Tuning a minibinder against an archaeal nucleotidyltransferase domain protein

A phenylalanine on a surface loop is the landmark of this binding site, offering an aromatic ring for a binder to gather around. It belongs to the target, a nucleotidyltransferase domain-containing protein from Archaea, and the sequence shown may be a single domain of it.

Target sequence: MQKLSIALLKKKLPRYPHLSELEIFVMRIKKEDPEFIMLYGSLARGNYTQFSDIDVLCVFNQEFKTPRERFLKAYRCSDGLVQTKTYSLTEFQKNIENGNSFLLKIIAEGFILLSKIPDKKIKKWIELGKINSHIAYFAPY

Starting minibinder, 68 residues: SGTMTPAARPKFIAQVEEVLIKKKQRVGRVERAFSDGLISPADQKEFIGRLERLANQAIKELYEAALQ

This is the structural model for those sequences.
């Protein structure tokens, strides 16, 4: 897991011209009191083009009553370039601990933009998730 | 000058095509959200408007770069 400011991201991604849109998104979403914000996808992997989406994982300490509430929580902060994936804190923890391959991959490759979750806590969830993904692989159900 | 050279034109056209492909994909995701009942008609109109402005600005910037 790597924590990066937007200023450092601009230096790391010099051929991507739209990090100001991520900066605006982060300013807006901070008002929603997120628990965890992570950049992932092609920008985090380094295989982007100037046309790439900005893929962002967002975690909030609330449960979502409807799919509309979940979708709008983060997406309303986007001008269209930032593509959001939203979890409650409970879902985020549970899916990591259960060995969700998508989350384990993006946490390994992504850049933390904001986190209220202690690194030690996330590392414990990941360690359990690696164990559980191994068990699921060798136990057919 | 304010005129694009013939040498710059093929790259500009290809870049505009990439912008339009991305716009179509992003609009498609919003339209899917609407058809799945995830957003209102007003939400859909607002989000598609944001995507139109994003694409138009990108094309403007590509055009200006092609004049260099």

All structures and effects on binding here come from a structure prediction model, so they are plausible estimates rather than measurements.

The binder meets the target with two helices and the loop between them. On helix 1, Gln15, Glu18, Val19 and Lys22 surround that phenylalanine, target Phe51, while Arg26 and Arg29 pair with target Asp53. In the binder's loop, Leu38 rests on target Pro67 and Ile39 on target Phe71. Helix 2 runs past a target helix bearing Arg68, Leu72, Tyr75 and Arg76, then along the target loop from Ser78 to Leu81. Each design is made from, and compared with, the best one so far, called the parent. Mutations always refer to the binder.

1. V19G, R29S and L62S are made together, and predicted affinity falls sharply. In the parent, Val19 lies against target Phe51, Leu62 grazes the same ring, and Arg29 forms a salt bridge with target Asp53 and a hydrogen bond with target Gln83. With these side chains cut back, the model cannot place the binder reliably. Lost packing, a lost charge pair and a flexible glycine within helix 1 could all contribute, and their effects cannot be separated. The starting design remains the parent.

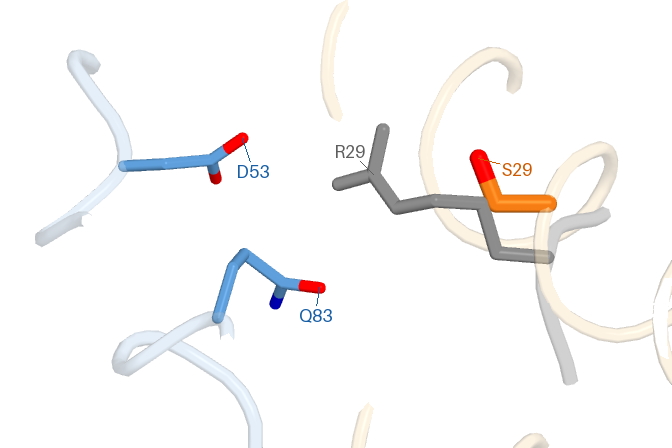
R29S beside target Asp53 and Gln83, with the old side chain in gray, the new one in orange and target residues in blue, as in all the close-ups. These views use one predicted model apiece and draw its polar contacts as dashes; the text counts only contacts that most of the models share.

2. With L51N, on helix 2, predicted binding is reduced. Binder Leu51 sits against target Gly80, where the absence of a side chain lets a partner approach the backbone closely. Asparagine is similar to leucine in size but polar, and the variant has no well-defined binding mode. Its amide probably gives up water here without finding hydrogen bonds in return. The mutation is dropped.

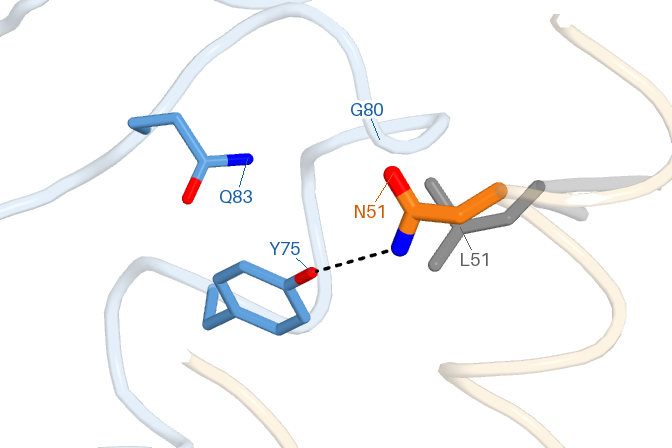
L51N with target Tyr75, Gly80 and Gln83.

3. A design combining K22Y, R29G and S40D is less likely to bind, by the model. The parent's Lys22 leans on target Phe51, its Arg29 engages target Asp53 and Gln83, and its Ser40 only brushes target Arg68. The variant's placement is too uncertain to show what the new residues do. As in design 1, removing Arg29 accompanies a setback, which suggests that its salt bridge is useful, although neither design isolates it. The parent is kept.

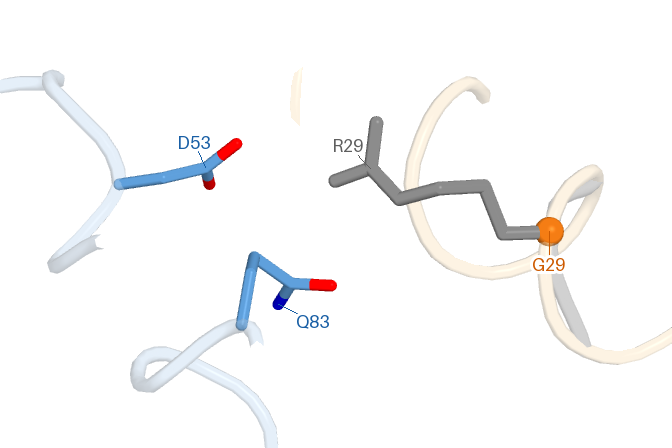
R29G near target Asp53 and Gln83, with the variant laid onto the parent's pose.

4. R50L, alone, is predicted to be highly damaging. From helix 2, binder Arg50 hydrogen bonds to the backbone of target Arg76 and Ser78 and lies against target Asp79. This is where a target helix ends, and such ends typically expose carbonyl oxygens that welcome a positively charged donor. Leucine has neither the charge nor the side-chain donors, a likely reason why the model no longer finds a convincing complex. Arg50 stays.

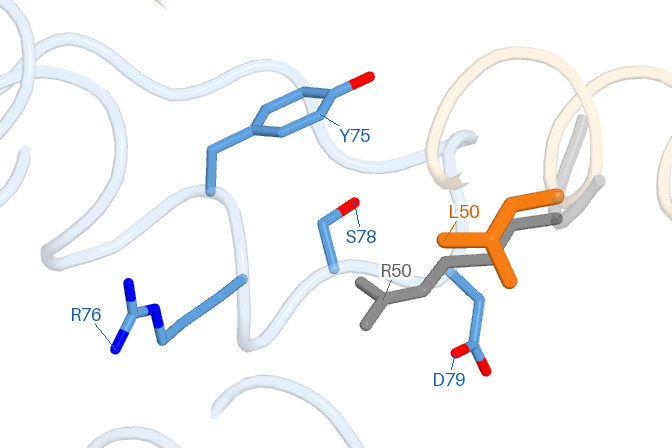
R50L with target Tyr75, Arg76, Ser78 and Asp79.

5. R26Y places an aromatic ring on helix 1, and predicted affinity falls steeply. Binder Arg26 donates a hydrogen bond to the backbone of target Phe51 and forms a salt bridge with target Asp53, tying the helix to that loop. The tyrosine variant cannot be positioned with confidence. Tyrosine is large and can donate a hydrogen bond, so the result points to a need for arginine's charge and flexible reach. The parent retains Arg26.

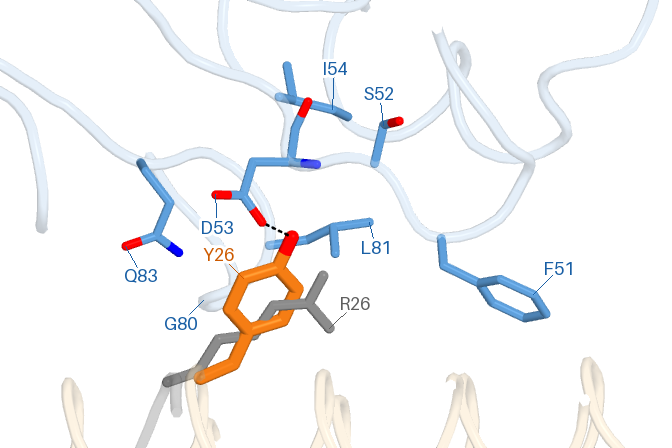
R26Y among target Phe51, Ser52, Asp53, Ile54, Gly80, Leu81 and Gln83.

6. With A58I, farther along helix 2, predicted binding is greatly improved. Binder Ala58 makes no consistent contact with the target, whereas isoleucine reaches the ring of target His18. The larger nonpolar side chain appears to fill a gap and extend the interface to another target loop. A small residue that faces the target without reaching it can thus be a good place to add bulk. This design becomes the parent.

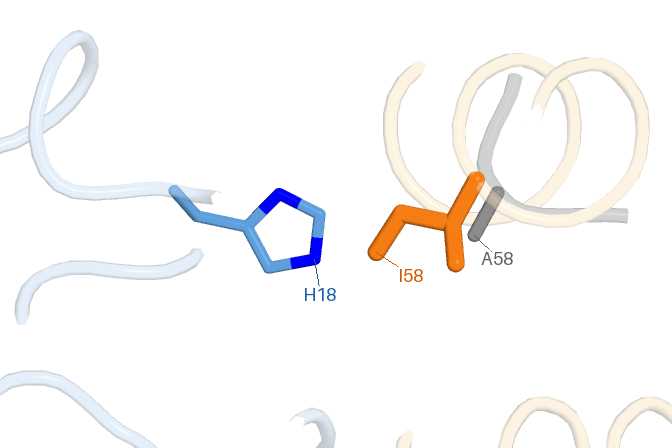
A58I beside target His18.

7. L62A shortens a side chain one helical turn beyond position 58, and predicted affinity falls. Binder Leu62 only skims target Gln50 and Phe51, and alanine loses even that. Such light contact hardly explains the outcome on its own. Leucine may also shelter the edge of the interface or support the binder's own fold. Leu62 is retained.

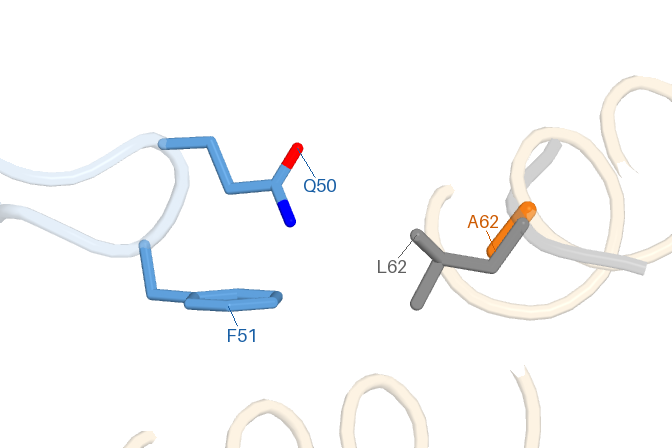
L62A with target Gln50 and Phe51.

8. The L51V design is more likely to bind, by the model. Where leucine presses against target Gly80, valine makes only glancing contact with target Tyr75, Asp79 and Gly80, and binder Phe47 gains packing against target Arg76. One reading is that a shorter side chain lets this part of helix 2 settle more comfortably. Taken with the asparagine of design 2, the result suggests that the position suits something compact and nonpolar. Val51 is carried forward with Ile58.

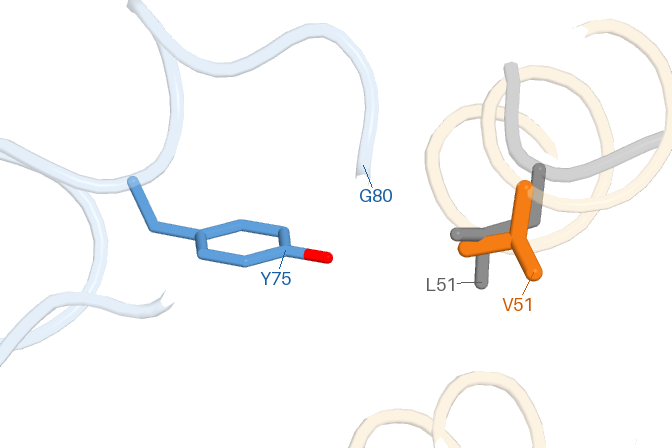
L51V beside target Tyr75 and Gly80.

9. Q15T, E18Y and R26E, all on helix 1, are together predicted to be severely damaging. In the parent, Gln15 and Glu18 flank target Phe51, while Arg26 holds that residue's backbone and pairs with target Asp53. No dependable arrangement emerges for the variant. R26E is the leading suspect, since it would set a negative charge beside the target's aspartate and replacing Arg26 alone is already costly in design 5. The other mutations cannot be judged separately, and none is kept.

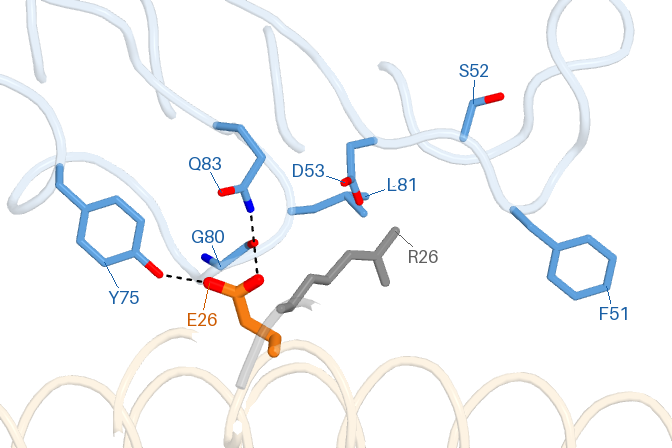
R26E among target Phe51, Ser52, Asp53, Tyr75, Gly80, Leu81 and Gln83.

10. When E18M, D43E and Q57R are combined, predicted affinity rises. Binder Met18 lies against target Phe51 as the glutamate does in the parent, but offers the ring a nonpolar partner. Binder Glu43 preserves the aspartate's salt bridge with target Arg68 and, being one carbon longer, also reaches target Leu72. Binder Arg57 forms a salt bridge with target Glu21, where glutamine has no lasting contact. In addition, binder Leu38 now nestles against target Arg68 and makes a backbone hydrogen bond with it. Each mutation is chemically sensible, but none can be credited alone. All three pass into the new parent.

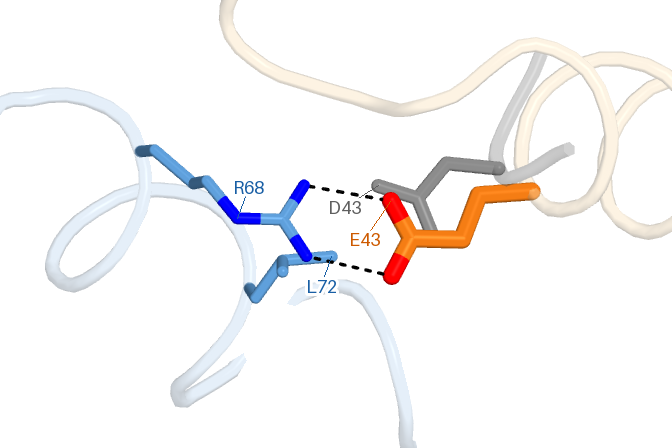
D43E with target Arg68 and Leu72.

11. I39E, S40D and E43Y alter the binder's loop and the start of helix 2, and predicted binding is greatly reduced. The parent's Ile39 covers target Phe71, Ser40 lies at the fringe of target Arg68, and Glu43 pairs with that arginine while touching target Leu72. The model cannot settle on a complex for the variant. Placing a charge against an aromatic ring and removing a salt bridge are both plausible causes. The parent is unchanged.

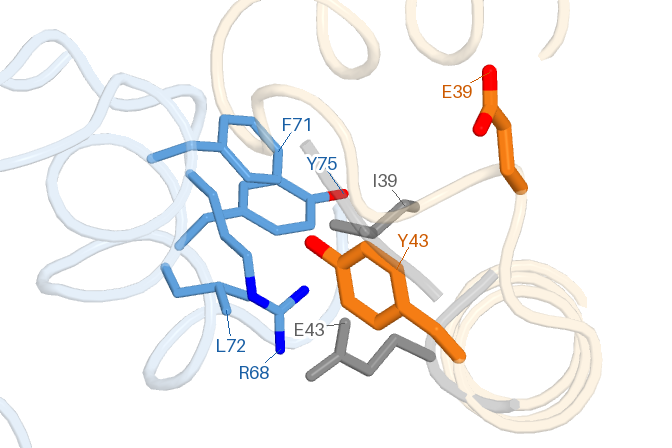
E43Y and I39E near target Arg68, Phe71, Leu72 and Tyr75, with the variant laid onto the parent's pose.

12. With S1N, Q25E and S40D, predicted binding is essentially unchanged. Binder positions 1 and 25 have no regular contact with the target before or after, and Asp40, like serine, only brushes target Arg68. Opposite charges near each other do not necessarily form a salt bridge. The result also makes S40D an unlikely main cause of the setbacks in designs 3 and 11. These mutations are not carried forward.

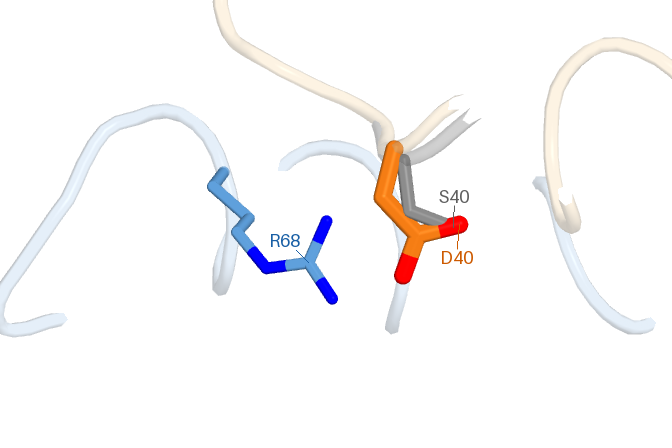
S40D beside target Arg68.

13. I39D, by itself, makes the design far less likely to bind, by the model. Binder Ile39 gives target Phe71 a hydrophobic partner, and with aspartate there the binder has no reliable placement. A short, charged side chain is costly to remove from water and offers the ring little nonpolar surface. This supports the inference that I39E contributes to the outcome of design 11. Ile39 stays.

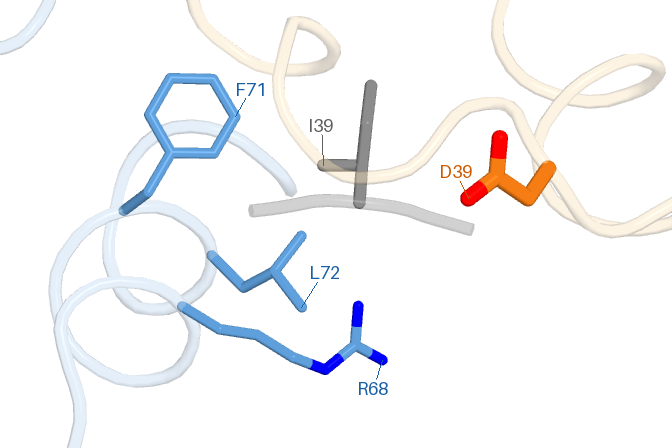
I39D near target Arg68, Phe71 and Leu72, with the variant laid onto the parent's pose.

14. L62Y is predicted to be tolerated, with no clear gain. In this parent Leu62 just grazes target Gln50, whereas tyrosine hydrogen bonds to target His18 and Gln50 and rests against target Gln50 and Phe51. Binder Gln15 also gains a hydrogen bond to target Gln50, and binder Leu54 meets target Glu21. The richer contacts do not translate into a better outcome, perhaps because exposed hydrogen bonds merely replace those made with water. Alongside design 7, this suggests that the position needs some bulk, which leucine already supplies. The parent keeps Leu62.

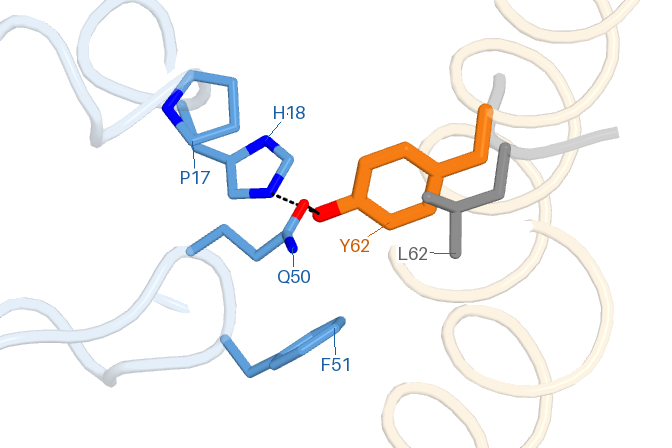
L62Y with target Pro17, His18, Gln50 and Phe51.

15. After Q15E, predicted affinity holds about level. Binder Glu15 keeps the glutamine's contact with target Phe51 and adds a hydrogen bond to target Gln50. The two side chains have nearly the same shape, so they probably present a similar surface to the ring. Once again, an added hydrogen bond to target Gln50 brings no evident benefit. Gln15 remains.

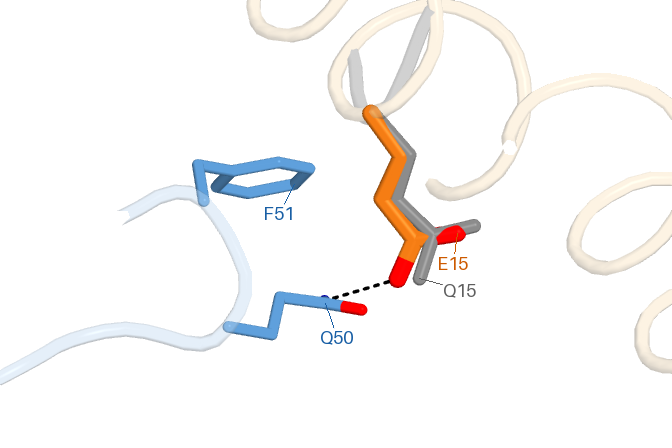
Q15E beside target Gln50 and Phe51.

16. V19E leaves predicted binding about the same. Binder Val19 sits against target Phe51, while glutamate makes only faint contact, and binder Gln15 picks up a hydrogen bond to target Gln50. The carboxylate may be able to point toward solvent while neighbouring binder residues continue to cover the ring. Compared with design 13, this shows that hydrophobic contacts with a phenylalanine can differ widely in importance. The mutation is not adopted.

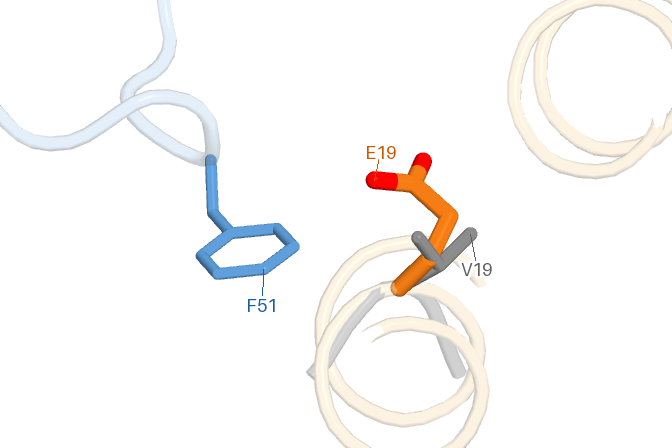
V19E beside target Phe51.

17. K22L, L38V and F47Y are introduced together, and predicted affinity falls. Each new residue keeps its predecessor's partners. Binder Leu22 touches target Phe51, binder Val38 lies against target Pro67, Arg68 and Phe71 with the backbone hydrogen bond intact, and binder Tyr47 covers target Leu72, Tyr75 and Arg76. The contacts therefore do not explain the decline, and no single mutation can be blamed. The parent stands.

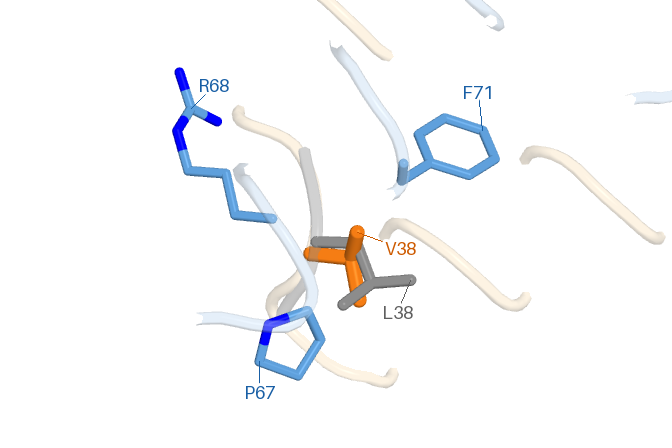
L38V with target Pro67, Arg68 and Phe71.

The best overall is design 10, which differs from the start by E18M, D43E, L51V, Q57R and A58I. Its predicted binding is greatly improved over the starting design, and the model is confident of its interface.

Final sequence: SGTMTPAARPKFIAQVEMVLIKKKQRVGRVERAFSDGLISPAEQKEFIGRVERLANRIIKELYEAALQ

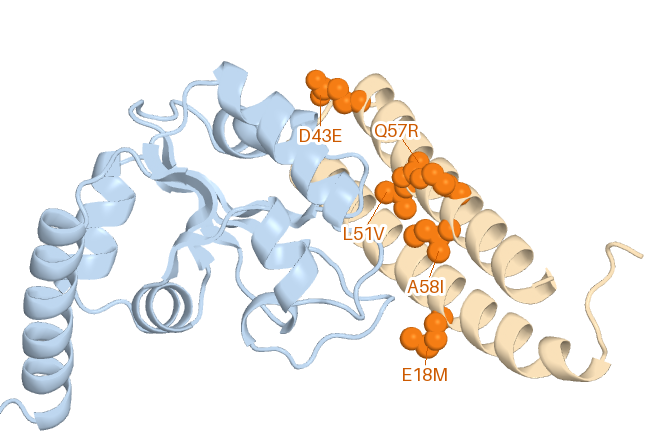
The whole final complex, with the target in pale blue, the binder in pale orange and the side chains that differ from the start as orange spheres.

The predictions favor a binder anchored by arginine at position 26, for target Asp53 and the Phe51 backbone, arginine at 50, for the backbone of target Arg76 and Ser78, and a hydrophobic residue such as isoleucine at 39, for target Phe71. Along helix 2 they favor nonpolar side chains of the right size: isoleucine at 58 to reach target His18, a compact valine at 51 near target Gly80, and the bulk of leucine at 62, where tyrosine serves about as well. Single mutations support each of these preferences.

Combined mutations give less certain support for binder Arg29, Glu43 and Arg57, opposite target Asp53, Arg68 and Glu21 respectively, and for Met18 against target Phe51. They also argue for leaving binder Lys22, Leu38 and Phe47 as they are. Binder positions 15 and 19 accept glutamate despite bordering target Phe51, and positions 1, 25 and 40 appear permissive. By the model, the things to avoid are replacing the anchoring arginines, putting an acid against target Phe71, making binder position 51 polar, trimming position 62, and assuming that an extra hydrogen bond at the rim makes a better design.